# A nanobody against a phage tail terminator protein

The surface this nanobody (VHH) covers is made of one side of a helix, a neighbouring strand and nearby loops, and it mixes nonpolar patches with exposed glutamates. It belongs to a phage tail terminator family protein from Clostridiaceae. All structures and effects on binding described here come from computation, not measurement.

Target sequence: MVNKIISGISNALYNEFGEGYEIYTQQIEQGLQQPCFLIASLSPSYSLFRDKRYRFQDTIAVQYFPLQVGDYIELNQILYRLFSCLEYITVDGDLIRGANMQGEQTDNILTFKIDFDLFLYDFTKETGMEELEQKTNIME

Starting nanobody: EVQLVESGGGLVQAGGSLRLSCAASGSISDALKTGWYRQAPGKQRVVVASITKSDRTRYSNSVKGRFTISRDNAKNTVYLQMNSLKPEDTAVYYCWLKYNPIDRYWGQGTQVTVSS

The two are predicted to dock like this:
Amino acid sequence: MVNKIISGISNALYNEFGEGYEIYTQQIEQGLQQPCFLIASLSPSYSLFRDKRYRFQDTIAVQYFPLQVGDYIELNQILYRLFSCLEYITVDGDLIRGANMQGEQTDNILTFKIDFDLFLYDFTKETGMEELEQKTNIME
Amino acid sequence: EVQLVESGGGLVQAGGSLRLSCAASGSISDALKTGWYRQAPGKQRVVVASITKSDRTRYSNSVKGRFTISRDNAKNTVYLQMNSLKPEDTAVYYCWLKYNPIDRYWGQGTQVTVSS
Repeated sequence: MVNKIISGISNALYNEFGEGYEIYTQQIEQGLQQPCFLIASLSPSYSLFRDKRYRFQDTIAVQYFPLQVGDYIELNQILYRLFSCLEYITVDGDLIRGANMQGEQTDNILTFKIDFDLFLYDFTKETGMEELEQKTNIME
Repeated sequence: EVQLVESGGGLVQAGGSLRLSCAASGSISDALKTGWYRQAPGKQRVVVASITKSDRTRYSNSVKGRFTISRDNAKNTVYLQMNSLKPEDTAVYYCWLKYNPIDRYWGQGTQVTVSS
């Protein structure tokens, strides 16, 4: 699930910001090309809810590394766009909603955080895989 | 699952030229971005050049003006034309591509050696 959420976030970032911004997950390669985003899962948790249903919770951080240091106006503009494009992401064709979106500027880096709290059904026991199909909490 | 095979490396004198090729088992035209990294002896892998699906190119400062990245969608191949080669260009050159924003596929690399 973590990797699927990270992929969904990366797709939303690409759709919003386009080819001019690199997207990384952890330090996969040396020498980040700026401007860029770094996506990290901070606190994944996974618990049985009932029967084959599981509760998955995680806080995802998205760090923005600007090309030009010291431009707080740019960082505020980026944060506004992150609020807009990351509230809903697509995972396995399903729209899922994040909560508790927060932004922080530290050392000229913008850190965005968002929480996901999902209920999943375990189909993987019959296939021998640990992949779960999710049910989305869509807020209307 | 995608395989990348680099070719065209070798030994060349300073001031010479080489053309690297990267053949992919997956579609190059469907890739979001593809490019080249290099790794000199005892150093970390660094960016050389990249090209996007919309044909936007980027180069590291050390190769700008000397190297040209291109792709041929009909041949499903990515190229790196390297001109005015210098001894500091000596490295293993790796092709890469990605079909989504975060996952990269890598080749095994081809050696380029530039003698003075």

Residues are numbered sequentially along each chain, not by an antibody scheme. In the starting model, CDR3 residues Pro101 and Ile102 lie across the target's helix and strand, while CDR1's Leu32 rests on target Tyr14. The binder's Lys33, Lys98 and Arg104 all form salt bridges with target Glu22. In CDR2, Thr52 and Ser54 hydrogen-bond to target Glu19, and framework residue Val47 sits against target Gln33.

## The CDR2 and CDR3 contacts

The first candidate combines Thr52→Lys with Ile102→Arg and ranks far lower than the starting design. No reliable bound arrangement emerges, so there are no new contacts to inspect. Putting a charge where Ile102 meets target Ser10, Ile23 and Thr25 could be costly, but so could disturbing Thr52's hydrogen bond to target Glu19.

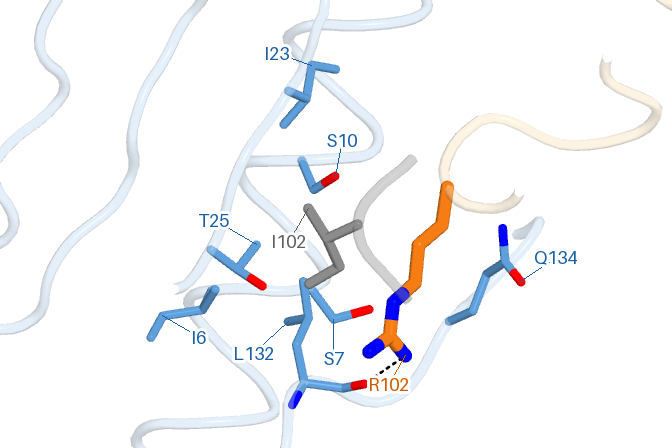
Ile102→Arg near target Ser10, Ile23 and Thr25, with the old side chain in gray, the new one in orange and target residues in blue. Only one of the repeated predictions is pictured each time, with dashes for its possible hydrogen bonds; the text follows the consensus of the predictions, so the two can differ.

Pairing Thr52→Tyr with Lys98→Tyr is predicted to diminish binding sharply, and the model cannot place the nanobody with confidence. Tyrosine cannot reproduce Lys98's salt bridge to target Glu22, and it is much bulkier than the threonine beside target Glu19. This candidate does not separate those effects.

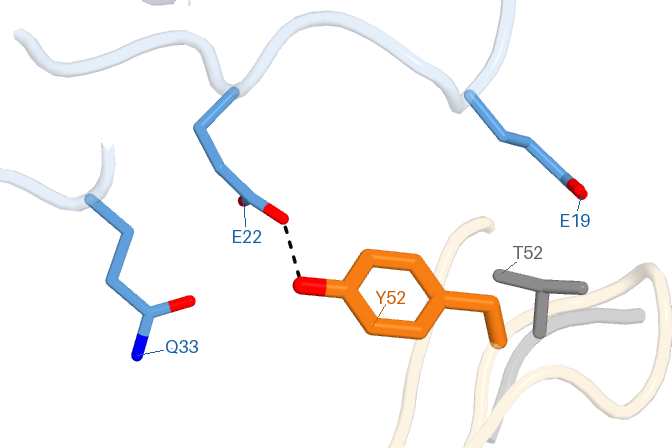
Thr52→Tyr with target Glu19, Glu22 and Gln33.

Ser54→Asn in CDR2 scores above the start and becomes the working design. Serine's hydrogen bond to target Glu19 gives way to a glancing contact, which hardly explains an improvement. The benefit may lie elsewhere: the binder's Tyr37 and Arg104 gain hydrogen bonds to the backbones of target Gly31 and Ile23, respectively, although Pro101 slips off that isoleucine.

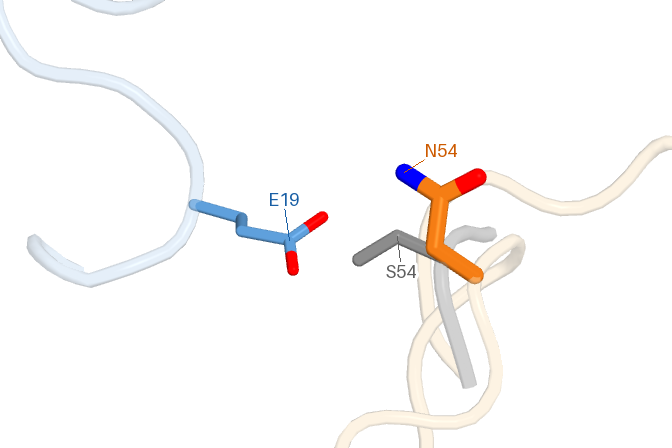
Ser54→Asn beside target Glu19.

With Pro101→Phe in CDR3, the candidate ranks far below the working design and has no dependable pose. Proline sits against the target helix at Ser10 and Tyr14 and also restricts its own loop's backbone. Phenylalanine may be too large for the spot, or may leave the loop too flexible.

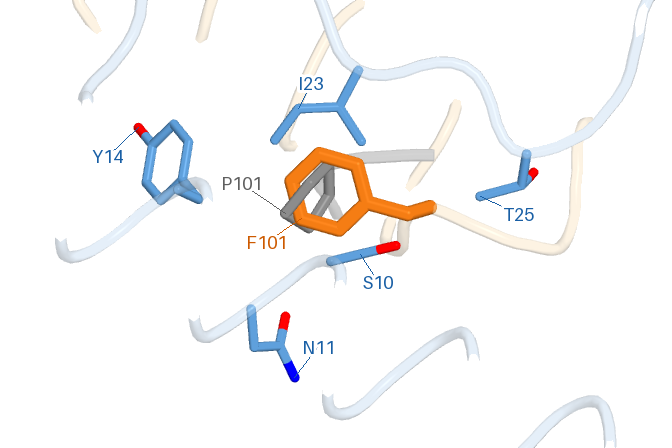
Pro101→Phe with target Ser10, Asn11, Tyr14 and Ile23.

Next door, Ile102→Phe is predicted to diminish binding greatly. The branched isoleucine fits against target Ile6, Ser10, Ile23 and Thr25, whereas the aromatic version yields no trustworthy complex. Both residues are hydrophobic, which suggests that shape matters here.

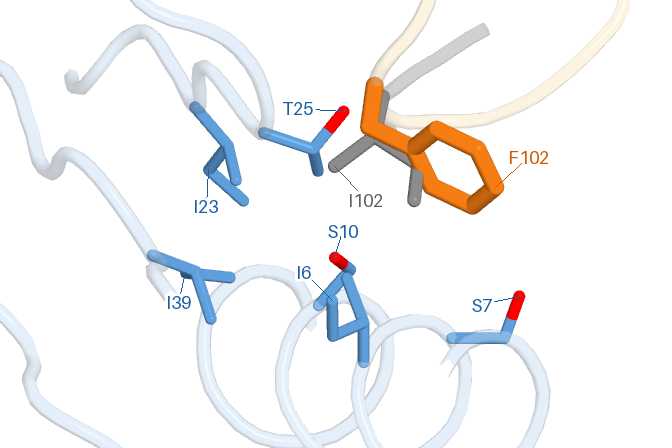
Ile102→Phe among target Ile6, Ser10, Ile23 and Thr25.

## Around target Glu19 and Glu22

Lys33→Glu in CDR1, together with the reversion Asn54→Ser, ranks higher, and both mutations are carried forward. Ser54 hydrogen-bonds to target Glu19 again, with a backbone hydrogen bond as well. More surprisingly, binder position 33 trades a salt bridge with target Glu22 for a negative charge close to it. Meanwhile the binder's Arg58 packs against that glutamate and pairs with its charge, and Pro101 regains target Ile23.

This design differs from the start only by Lys33→Glu, so that mutation is favorable relative to the original. Its own contact does not show why. Perhaps, with Lys98 and Arg104 already at target Glu22, the binder had too much positive charge crowded into one place.

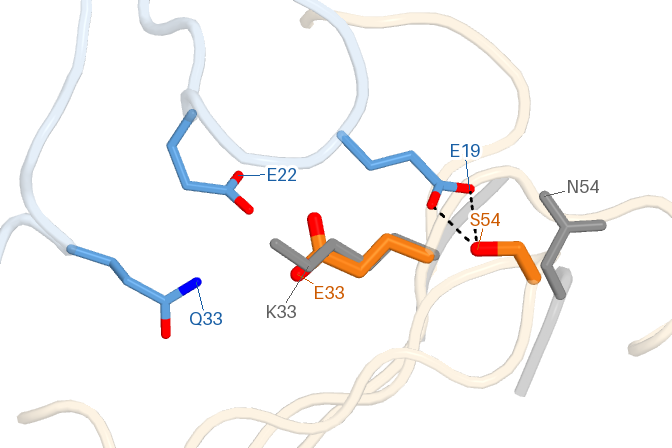
Lys33→Glu and Asn54→Ser with target Glu19, Glu22 and Gln33.

Thr52→Tyr on its own is predicted to boost binding and joins the working design. The hydrogen bond to target Glu19 goes, but tyrosine still lies against that residue, plausibly offering a broader surface. The binder's Arg58 leaves target Glu22 and bonds to the backbone of target Gln34, and framework Trp106 settles against target Gln30. This casts suspicion on Lys98→Tyr in the earlier pair, though that candidate also still had Lys33.

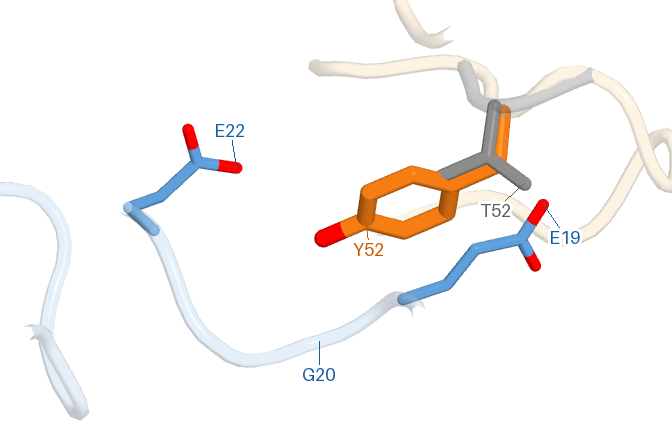
Thr52→Tyr beside target Glu19, Gly20 and Glu22.

## CDR3 and the flanks of CDR2

Pro101→Phe, tried in this new background, scores far below the working design. This time there is a pose: phenylalanine keeps proline's contacts with target Ser10, Tyr14 and Ile23 and adds a backbone hydrogen bond to target Thr25. However, framework Tyr37 and Arg45 lose their hydrogen bonds to target Gly31, and Arg45 comes away from target Gln30. Accommodating the ring seems to cost contacts elsewhere in the interface.

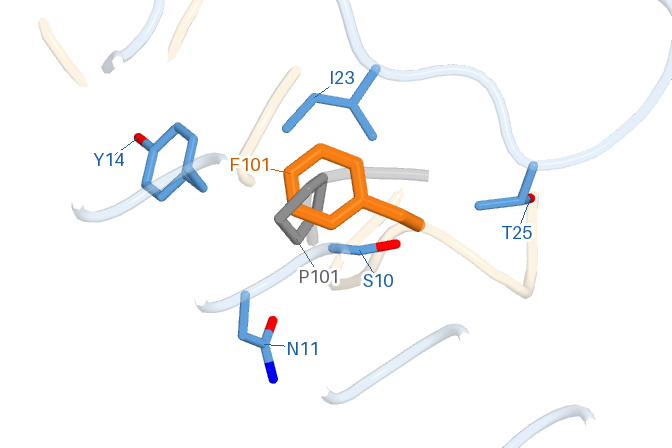
Pro101→Phe with target Ser10, Tyr14, Ile23 and Thr25.

The combination of Arg58→Asp and Pro101→Ala ranks much lower. Arg58 in CDR2 reaches the backbones of target Gly20 and Gln34 and lies against target Gln33, while the short aspartate makes no lasting contact. Alanine keeps target Ser10 and Tyr14 but loses Ile23. Either change could contribute.

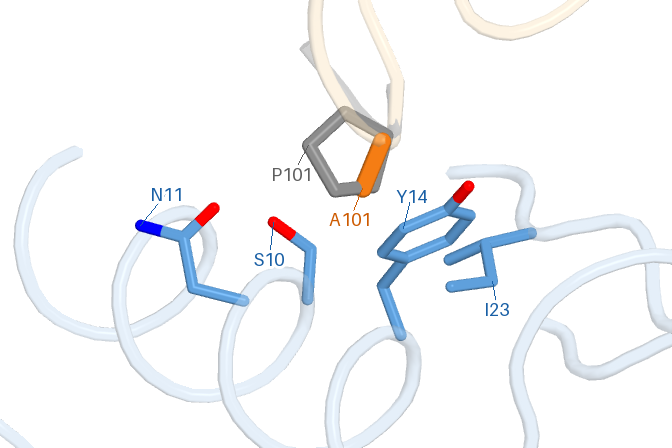
Pro101→Ala near target Ser10, Asn11, Tyr14 and Ile23.

Making Ser50→Asp in CDR2 along with Arg104→Tyr in CDR3 is predicted to diminish binding. Aspartate preserves serine's hydrogen bond to target Gln33 but brings more negative charge near target Glu22. Tyrosine still rests on target Tyr24, yet lacks arginine's salt bridge to Glu22 and its bond to the Ile23 backbone. Both changes plausibly worsen the local charge balance, and neither is tested alone.

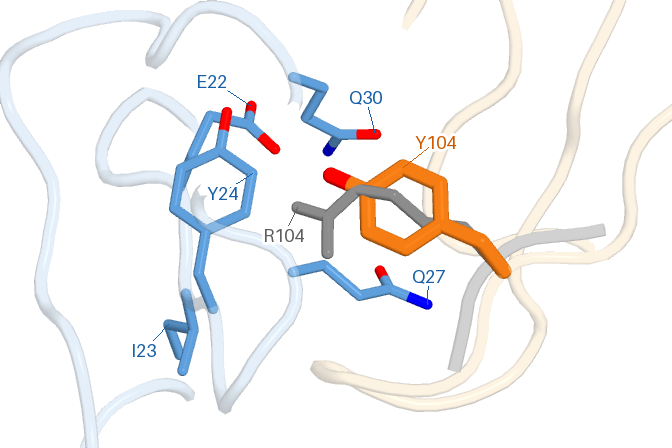
Arg104→Tyr with target Glu22, Ile23 and Tyr24.

## CDR2 opposite target Glu19

Tyr52→His scores far below the working design. Locally it looks attractive: histidine stays against target Glu19 and adds packing and a hydrogen bond with target Tyr14, while binder Arg56 gains a salt bridge to Glu19. But framework Tyr37 loses its hold on target Gln30 and Gly31, and Arg45 loses Gln30. Those losses may outweigh the gains in CDR2.

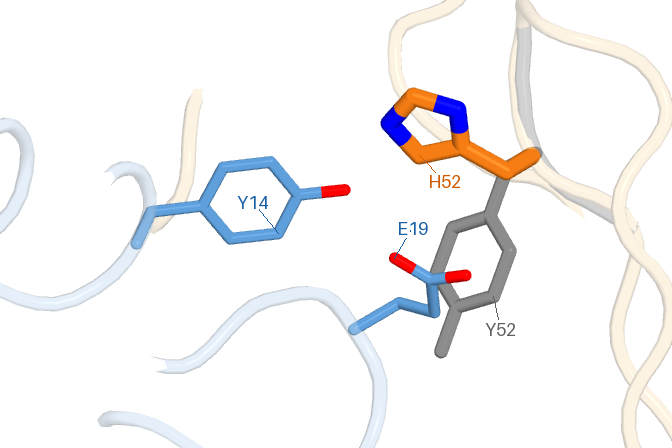
Tyr52→His with target Tyr14 and Glu19, the old binder laid onto the new pose.

Lys53→Arg ranks about level with the working design, so lysine stays. Either side chain only grazes target Glu19, and a swap that preserves charge at the rim would be expected to matter little. A new hydrogen bond from binder Tyr37 to target Tyr24 brings no evident benefit.

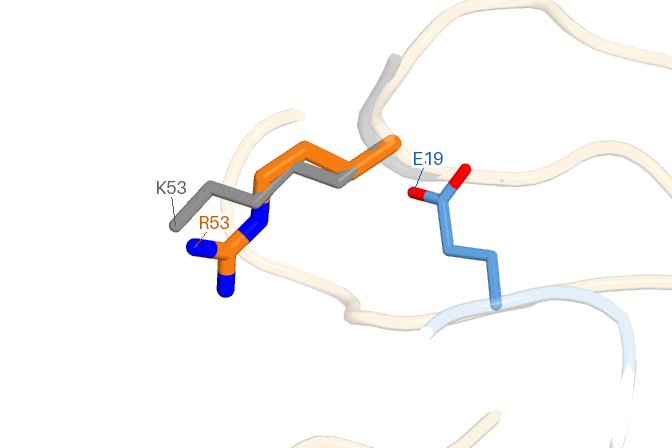
Lys53→Arg near target Glu19.

Tyr52→Asp is predicted to diminish binding severely. Where tyrosine lay against target Glu19, aspartate holds no stable contact, possibly because it is short and repelled by the glutamate. The nanobody shifts, and its Tyr37 again lets go of target Gln30 and Gly31.

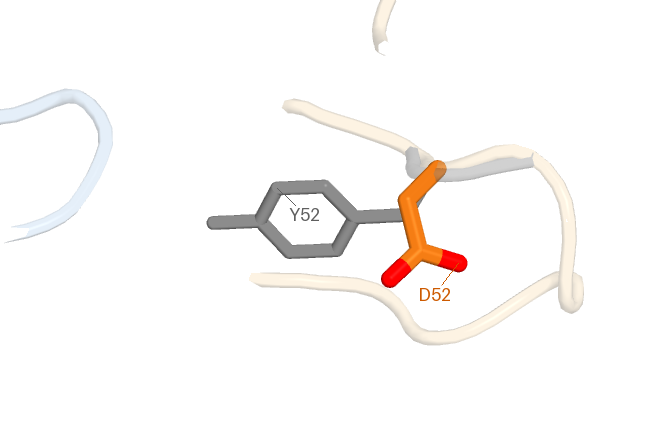
Tyr52→Asp with the old binder laid onto the new pose and no target residue close enough to draw.

## CDR3 against the helix and strand

Pro101→Ala alone ranks lower than the working design. Alanine touches target Ser10 but gives up Tyr14 and Ile23, consistent with a need for proline's ring. The drop is smaller than when Arg58→Asp accompanied it, which suggests that the Arg58 mutation carried a cost of its own.

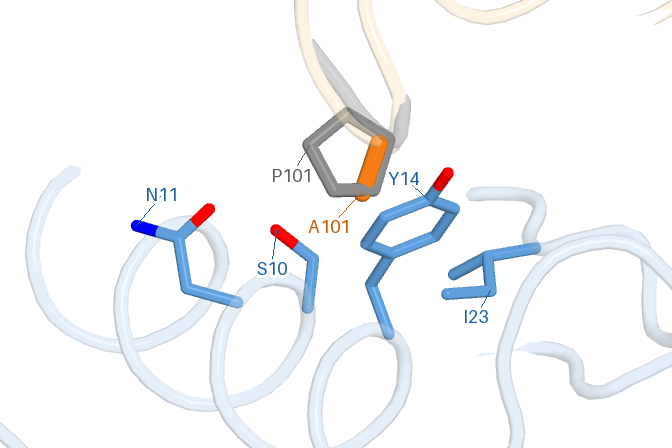
Pro101→Ala with target Ser10, Tyr14 and Ile23.

The candidate carrying Ile102→Tyr scores below the working design. Isoleucine spans from Ser10 on the target helix to Ile23 and Thr25 on the strand, whereas tyrosine contacts only the helix, at Ser7 and Ser10. Binder Arg58 also loses its bond to target Gly20. As with phenylalanine, a flat ring appears to fit this space poorly.

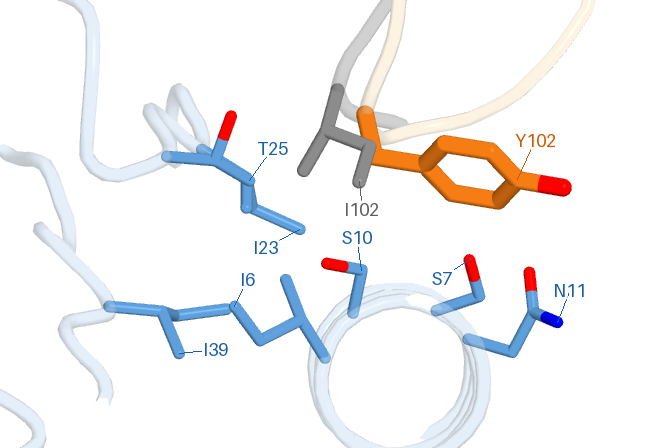
Ile102→Tyr among target Ser7, Ser10, Ile23 and Thr25.

Pro101→Gln ranks far lower, with no convincing placement on the target. A flexible, polar side chain probably replaces neither proline's compact fit against target Ser10, Tyr14 and Ile23 nor its restraint on the loop.

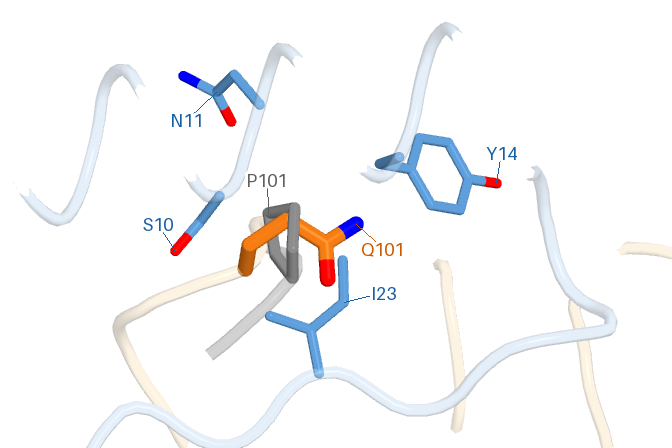
Pro101→Gln near target Ser10, Asn11, Tyr14 and Ile23.

## The interface as a whole

The best design carries Lys33→Glu and Thr52→Tyr, with position 54 back at its original serine. It ranks far higher than the start, and its interface is predicted with confidence.

Final nanobody: EVQLVESGGGLVQAGGSLRLSCAASGSISDALETGWYRQAPGKQRVVVASIYKSDRTRYSNSVKGRFTISRDNAKNTVYLQMNSLKPEDTAVYYCWLKYNPIDRYWGQGTQVTVSS

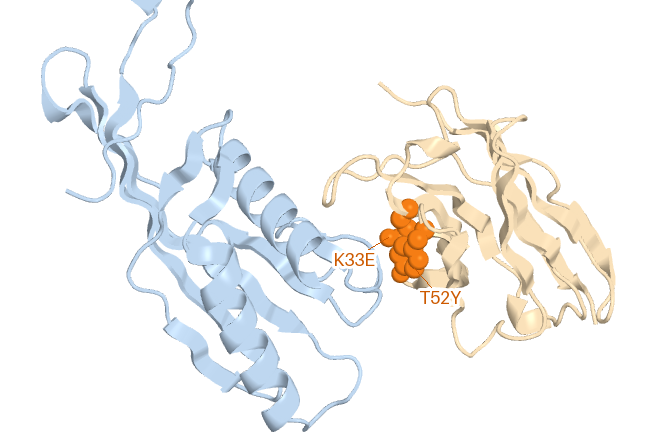
The final complex, with the target in pale blue, the binder in pale orange and the side chains from Lys33→Glu and Thr52→Tyr as orange spheres.

Against this target's helix and strand, the predictions favor compact, nonpolar side chains: proline at binder position 101 and isoleucine at 102. Every candidate that replaces either ranks lower, including those with larger aromatic rings.

Around target Glu22, they favor keeping the binder's Lys98 and Arg104, although those positions are changed only in paired mutations. More positive charge is not automatically better, since binder position 33 does better as glutamate than as lysine. Near target Glu19, the preferred CDR2 has tyrosine at 52 and a hydrogen-bonding serine at 54, with a long arginine at 58 reaching the target backbone. Position 53 accepts lysine or arginine, while histidine or aspartate at 52, and probably aspartate at 58, are best avoided.

The predictions also favor keeping framework Tyr37 and Arg45 seated on the target loop at Gln30 and Gly31, where the binder's Gln44 and Trp106 also pack. Be wary of a mutation that adds contacts in a CDR while loosening this part of the interface, because such candidates rank far lower here.